# Fitting a minibinder to a NUDIX domain

A protein surface that mixes greasy and charged side chains poses an awkward chemical problem. Covering the greasy ones is favorable, but covering their polar neighbors strips away water that a binder must somehow replace. The site here, on a NUDIX domain-containing protein from Anaerocolumna, offered that mixture across a strand, helices and loops.

Target sequence: MYYTAGENASDYIGILDRKNYDKKWDRITRVAIRGIIESDGKIALIHSGKNGEYKFPGGGMEAGESREETLIREVLEETGLMVVPETIKYYGKFKEIKKDNEQCKIFEQLSYYYYCDILPEKGERKLDDYEEEYGYELKWTTLEEAIENNTIINHSEHTPWIFRDTLVMDRLKEQKDMQS

Starting 94-residue minibinder: EEEEEDFLFRDSADDDDDEEEIERSRGLLEEVLKEFDDLKKLIDVRNVVAVRRPRRRTRDEDGNTVVFIIYIIIFRNGNILYVADAAEEIDEDE

In silico complex, binder last:
């Protein structure tokens, strides 16, 4: 008996496996929800004033939240942008696998990316301490500019999302180039 | 000087170019499947039409060059999967 496993890797954008763990270790899974917000040829991204990277707005899903509720909350909190729920459209997911920072466990993060539109009015941002320290600001930029920026700045083990989100930006740009 | 990746999404090519591209992609597919244990469960290799392995150069906090190995797997229906590890390339070894 044989089967075709997964026709096209289903809905994965990518997989980043750090290979720095023991495969026998127990696994912790974290889910994060991230927004792809485009308007007039630009994309809304979070720029870190301290590190200089661009990232997609989003964050961890809280207990009792749906993915859409997480998206709406995180985009509002980080950018002040107010998502139109009826426009939310799934783009794909990205898996990261690495050693957990504090325990001998496999840390797995699944990031789910959604397109969405926004209302013209702005809400109030609510940055946490880390985001305030790193000077998070909403910026409208192009995929090309964000990719170039993230490639030339320094990466650290403390900013692993730079590489992940840059790969997602690469895929978005590649898909747009194919459609032109 | 970084090398620019050669990325191809087309089905029109010379016979010789097609054969070289197919063989290179087949070798890279075998490589990525060996390096990523669970990937065989996620993809049907019969639907893969191309595999590329561009180099992505970044810098760490100390300014040292870090090279990521990235595989770009392209499927018959146009879908694209990125597969990467954080292993630093030990360049200069060939």
């Amino acid at each position: 008996m044989y089967y075709t496993a997964g026709e096209n890797a289903s809905d994965y954008i990518g997989i980043l496996d750090r290979k720095n763990y023991d495969k026998k270790w127990d696994r912790i899974t974290r889910v994060a929800i991230r927004g792809i917000i485009e308007s007039d040829g630009k994309i809304a991204l979070i720029h870190s004033g301290k590190n200089g990277e661009y990232k997609f707005p989003g964050g961890g899903m809280e207990a009792g939240e749906s993915r859409e509720e997480t998206l709406i909350r995180e985009v509002l909190e980080e950018t002040g942008l107010m998502v139109v729920p009826e426009t939310i459209k799934y783009y794909g997911k990205f898996k990261e696998i690495k050693k957990d920072n504090e325990q001998c466990k496999i840390f797995e993060q699944l990031s789910y990316y959604y397109y969405c539109d926004i209302l013209p009015e702005k809400g109030e941002r609510k940055l946490d301490d880390y985001e305030e320290e790193y000077g998070y600001e909403l910026k409208w930029t192009t995929l090309e500019e964000a990719i170039e920026n993230n490639t030339i700045i320094n990466h650290s083990e403390h900013t692993p999302w730079i590489f992940r989100d840059t790969l997602v930006m690469d895929r978005l740009k590649e898909q747009k180039d194919m459609q032109s | 000087e970084e090398e620019e990746e050669d990325f191809l999404f087309r089905d029109s090519a010379d016979d010789d170019d097609d054969e070289e591209e197919i063989e290179r992609s087949r070798g890279l597919l075998e490589e990525v499947l060996k390096e990523f244990d669970d990937l065989k469960k996620l993809i049907d290799v019969r639907n893969v039409v191309a595999v590329r392995r561009p180099r992505r150069r970044t810098r760490d906090e100390d300014g040292n060059t870090v090279v990521f190995i990235i595989y770009i797997i392209i499927f018959r229906n146009g879908n694209i999967l990125y597969v990467a590890d954080a292993a630093e390339e030990i360049d200069e070894d060939e």

All structures and binding outcomes here were computed, and none was measured. Each mutant was built on the best design so far and compared with it. Mutated residues always belong to the binder.

## The binder's strands

The first mutant combined Thr58 to Val with Gly78 to Met. Thr58 had rested against target His155, while Gly78 grazed target Met178. Modeling suggested that the binder gained affinity, and both mutations were kept. Val58 stayed against His155 and Met78 packed against Met178, although the binder lost its contacts with target Asn154. Extra nonpolar contact may have helped, but neither mutation was tested alone.

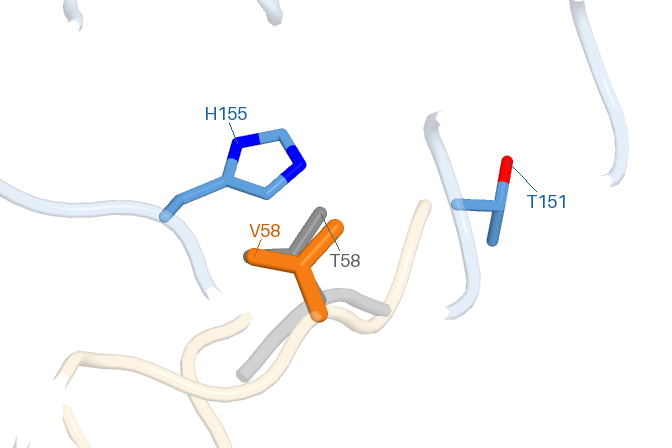
Thr58 to Val beside target Thr151 and His155, with the old side chain gray, the new one orange and target residues blue. Here and below, any dashes link polar atoms that lie close in one sampled model; the description keeps to bonds found in a majority of the models.

Tyr82 to Ile replaced a ring lying against target Leu167, Asp170 and Arg171, at a position whose backbone hydrogen-bonded to target Ile13 and Ile15. The predicted hold stayed about as it was, and Tyr82 remained. Isoleucine kept the backbone bonds and still reached Leu167 and Arg171, suggesting that the ring was not essential.

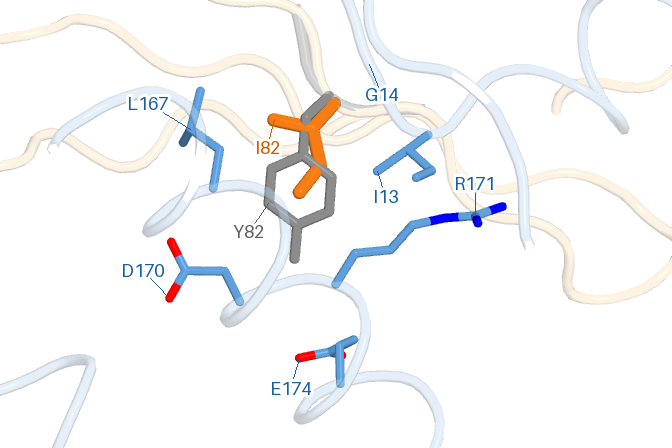
Tyr82 to Ile, with target Ile13, Leu167, Asp170 and Arg171.

Thr65 to Ile altered a third-strand residue with no lasting target contact. In terms of predicted binding, it was neither a gain nor a loss, and it was set aside. Isoleucine did not engage the target either, so its extra greasiness probably had nothing to cover.

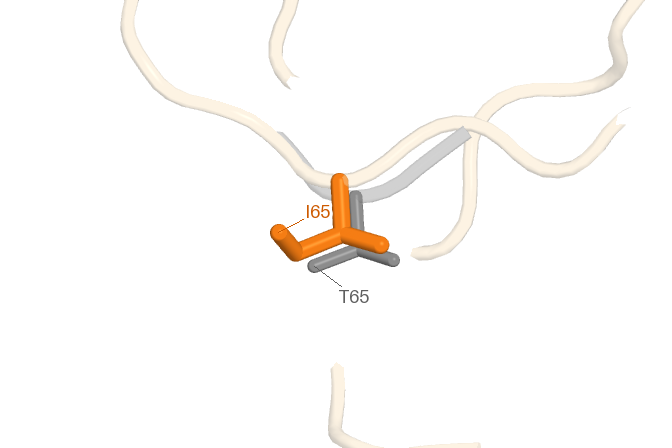
Thr65 to Ile, with no target residue close enough to be drawn.

Phe68 to Tyr added a hydroxyl to a ring that sat against target Phe163. The mutation boosted computed affinity and was carried forward. Tyr68 preserved the aromatic contact and hydrogen-bonded to target Arg18, apparently serving a greasy and a polar neighbor at once.

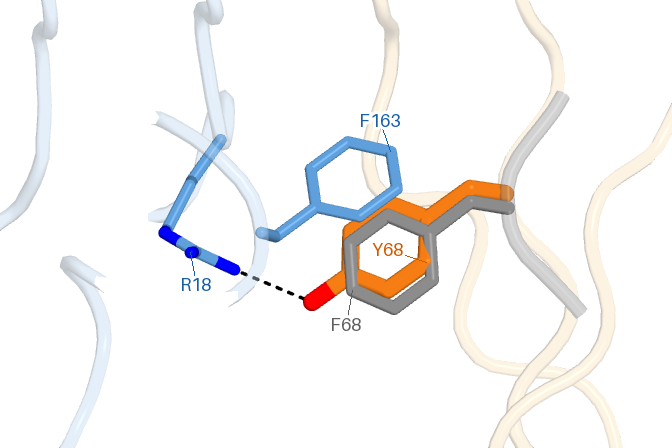
Phe68 to Tyr beside target Arg18 and Phe163.

## The fourth strand and nearby loops

Leu81 to Glu put a charge where leucine had nestled against target Tyr12 and Gly14. Modeling suggested a large loss of affinity, and the mutant was dropped. No reliable bound arrangement emerged, so its contacts could not be read. Burying a carboxylate against that nonpolar patch would probably be costly.

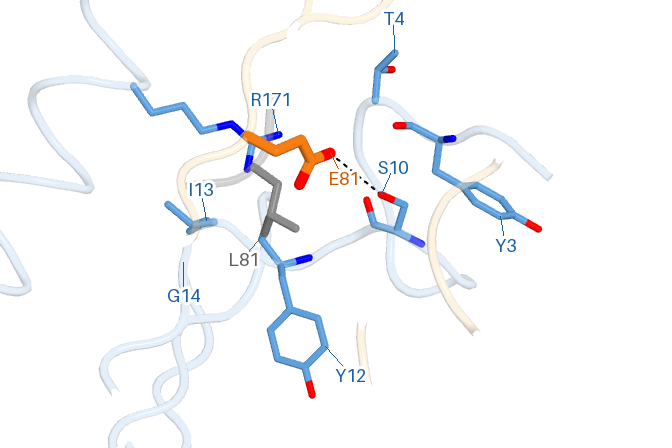
Leu81 to Glu, with target residues including Tyr12, Ile13 and Gly14.

Asn47 to Glu came together with Tyr82 to Pro. Asn47 had brushed target Gly6 and Asn8, while Tyr82 paired with the target strand and leaned on Asp170 and Arg171. The pair loosened the predicted hold and was discarded. Glu47 found no steady partner. Pro82 kept the backbone bond to target Ile15 but lost the one to Ile13, and binder Asn79 lost its hydrogen bonds. Proline lacks a backbone NH, making it a plausible culprit, though its effect was not isolated.

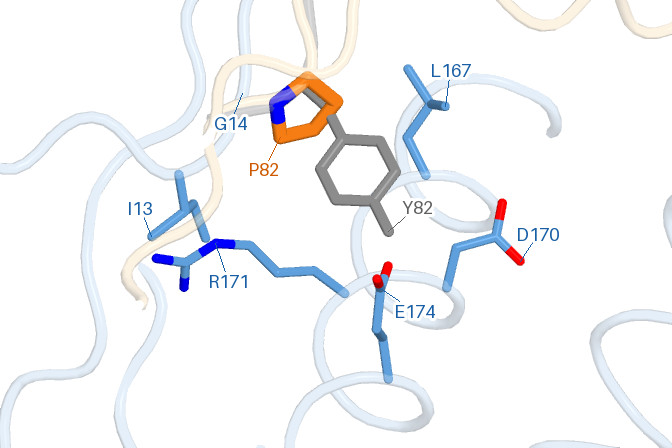
Tyr82 to Pro, with target Ile13, Gly14, Asp170 and Arg171.

Another mutant joined Asp44 to His with Asn79 to Glu. Asp44 had hydrogen-bonded to target Asn8, and Asn79 to target Arg171 and the backbone of Ser10. For predicted binding, this was a step backward, and neither was kept. His44 lay against target Glu7, while Glu79 only skimmed Ser10 and Arg171. Lost hydrogen bonds at either position could have been responsible. Unlike asparagine, a glutamate side chain cannot normally donate one.

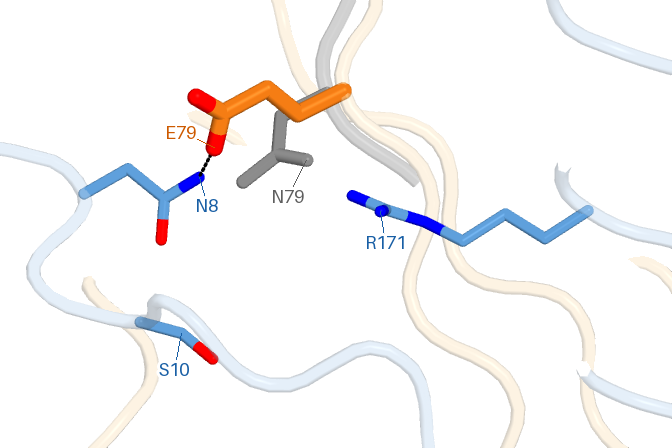
Asn79 to Glu near target Asn8, Ser10 and Arg171.

Asn77 to Pro changed a loop residue just before the fourth strand that had no steady target contact. The mutation compromised computed affinity and was rejected. Proline made no steady contact either, so the contacts did not explain the loss. Its rigid backbone may have suited the turn poorly.

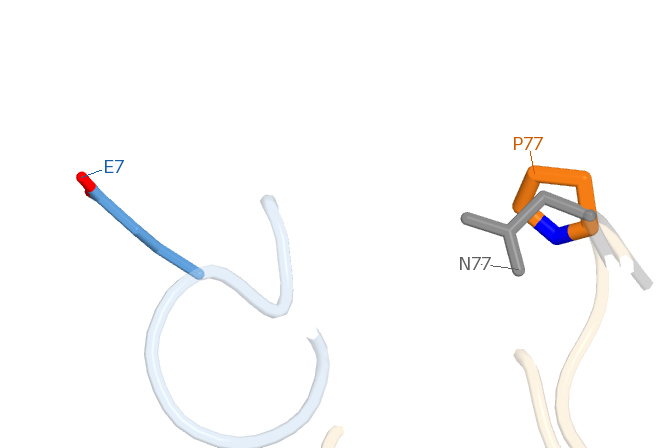
Asn77 to Pro near target Glu7.

## Around target Phe163 and Lys23

Arg56 to Glu reversed the charge of a residue that lay against target Phe163 and formed a salt bridge with target Asp170. Modeling suggested that the binder lost much of its affinity, so Arg56 stayed. Glu56 made neither contact and merely grazed target Thr151. Arginine probably fitted because its long side chain could cover the ring while its charge met an acid that would repel glutamate.

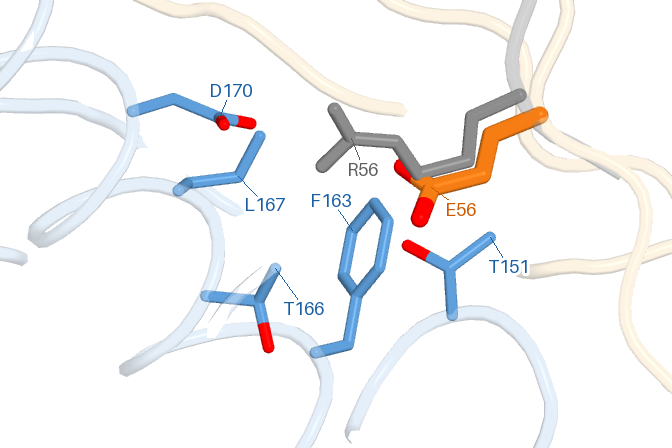
Arg56 to Glu, with target Thr151, Phe163 and Asp170.

Asp37 to Pro changed a residue in the second helix that formed a salt bridge with target Lys23. The expected hold was essentially unchanged, and the mutation was not adopted. The bridge disappeared, as did binder Phe36's contact with target Asp17. That ion pair may have been worth little, as is common where water competes for the charges.

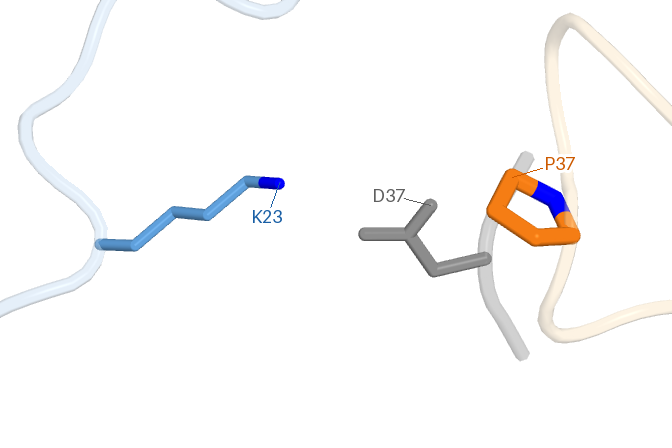
Asp37 to Pro beside target Lys23.

Ile70 to Val trimmed a side chain touching target Phe163 and Leu167. Predicted binding was neither better nor worse, and Ile70 was retained. Valine reached only Leu167, while binder Tyr68 gained packing against target Leu16 and Arg18, perhaps compensating.

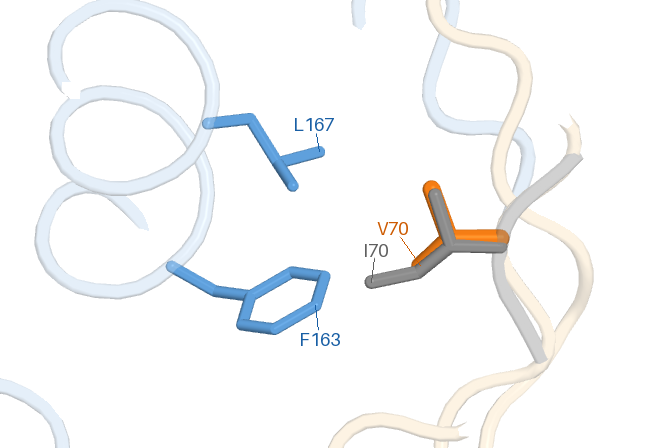
Ile70 to Val beside target Phe163 and Leu167.

Ala84 to Tyr enlarged a residue that touched target Phe163 and made backbone hydrogen bonds to target Ile15 and Asp17. The mutation severely compromised computed affinity and was dropped. Tyr84 kept those bonds and pressed against target Ile15, Leu16, Phe94, Phe163 and Leu167, but binder Ile70 lost contact with Leu167. The added contacts probably reflected crowding in a space better suited to a methyl group.

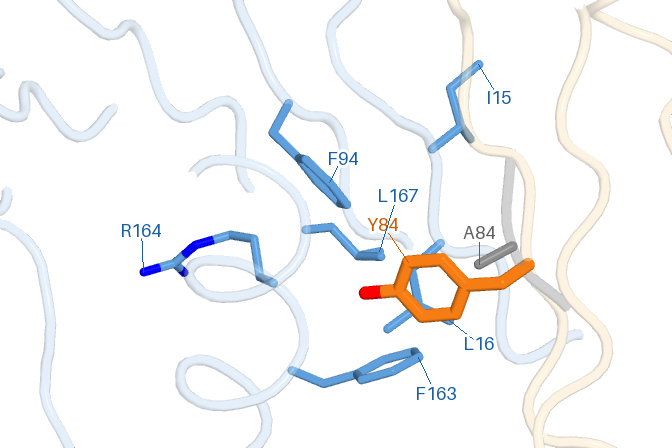
Ala84 to Tyr among target Ile15, Leu16, Phe94, Phe163 and Leu167.

## Along the target strand toward Lys19

Tyr82 to Ile was tried again, now with Tyr68 present and the Tyr82 ring resting on target Asp170 and Arg171. Modeling suggested that the binder retained its affinity, and tyrosine again stayed. Isoleucine touched both residues and target Leu167 while preserving the backbone bonds. Strand pairing appeared to matter more here than the ring.

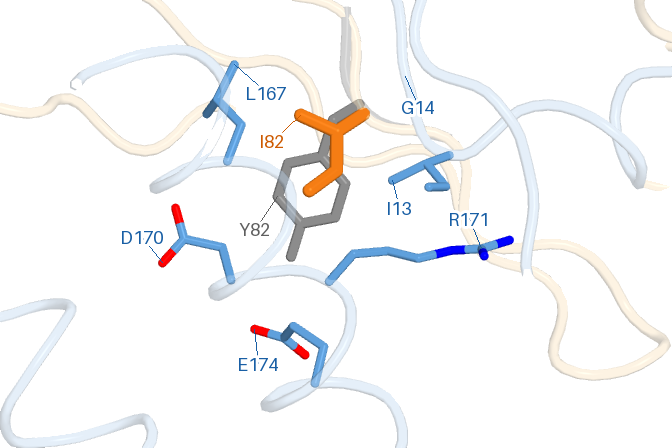
Tyr82 to Ile in the later design, with target Ile13, Leu167, Asp170 and Arg171.

Asn47 to Gln lengthened the loop residue that brushed target Gly6 and Asn8. It left the predicted hold much as before and was not kept. Gln47 had no lasting contact, suggesting that asparagine's light touch contributed little.

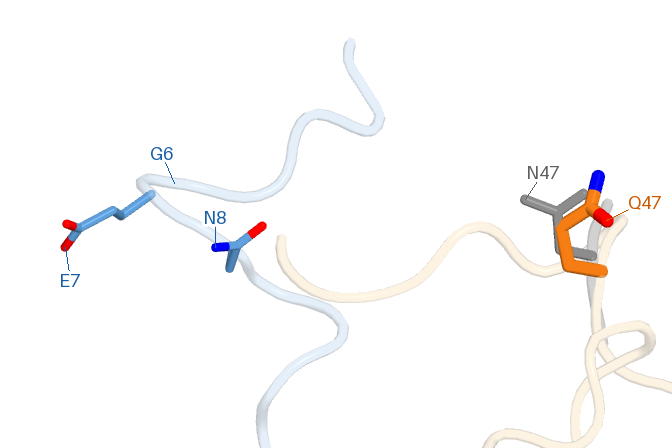
Asn47 to Gln near target Gly6, Glu7 and Asn8.

Asp85 to Gly removed a side chain that packed against target Lys19 and formed a salt bridge with it. In terms of predicted binding, this was an improvement, and it joined the best design so far. Gly85 only skimmed target Leu16, Asp17 and Arg18, so the contacts did not explain the gain. Glycine may have eased backbone strain at the strand's end, or removed repulsion from Asp17.

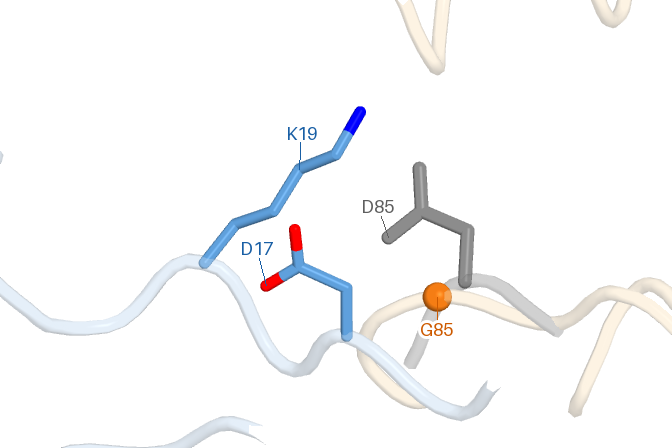
Asp85 to Gly beside target Asp17 and Lys19.

Val32 to Asp was paired with Glu35 to Asp in the first helix. Val32 had no steady target contact, while Glu35 made a hydrogen bond, involving backbone, with target Lys19. The pair reduced computed affinity and was discarded. Asp32 stayed out of contact, and Asp35 only grazed Lys19. The lost bond or aspartate's poor fit in helices could have been responsible, and the two mutations were not separated.

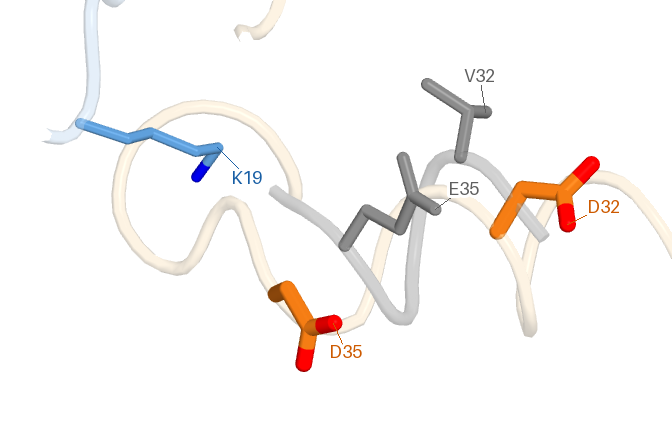
Glu35 to Asp and Val32 to Asp, with target Lys19.

## What this target wants

The best design overall carried Thr58 to Val, Phe68 to Tyr, Gly78 to Met and Asp85 to Gly. It was predicted to bind far better than the starting design, with a confidently modeled interface.

Final sequence: EEEEEDFLFRDSADDDDDEEEIERSRGLLEEVLKEFDDLKKLIDVRNVVAVRRPRRRVRDEDGNTVVYIIYIIIFRNMNILYVAGAAEEIDEDE

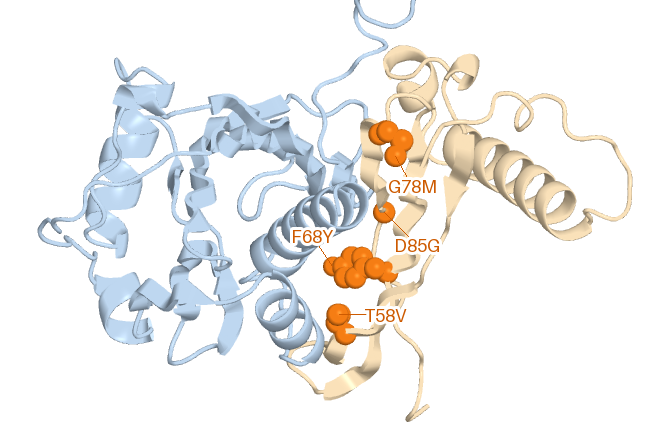
The final complex, with the target pale blue, the binder pale orange and side chains that differ from the start as orange spheres.

The predictions favored a binder strand whose backbone pairs with target Ile13, Ile15 and Asp17 through positions 82 and 84. Along it, they favored nonpolar leucine at 81, tyrosine or isoleucine at 82 and small alanine at 84, followed by glycine at 85.

Around target Phe163, they favored Arg56 bridging to target Asp170, Tyr68 reaching target Arg18, and isoleucine or valine at 70. Binder Val58 and Met78 were favored as a pair, while the case for keeping Glu35, Asp44 and Asn79 rested only on double mutants.

The modeled results argued against glutamate at 56 or 81, bulk at 84, and proline at 77 and probably 82. They also cautioned against assuming that every salt bridge or added contact is worth having.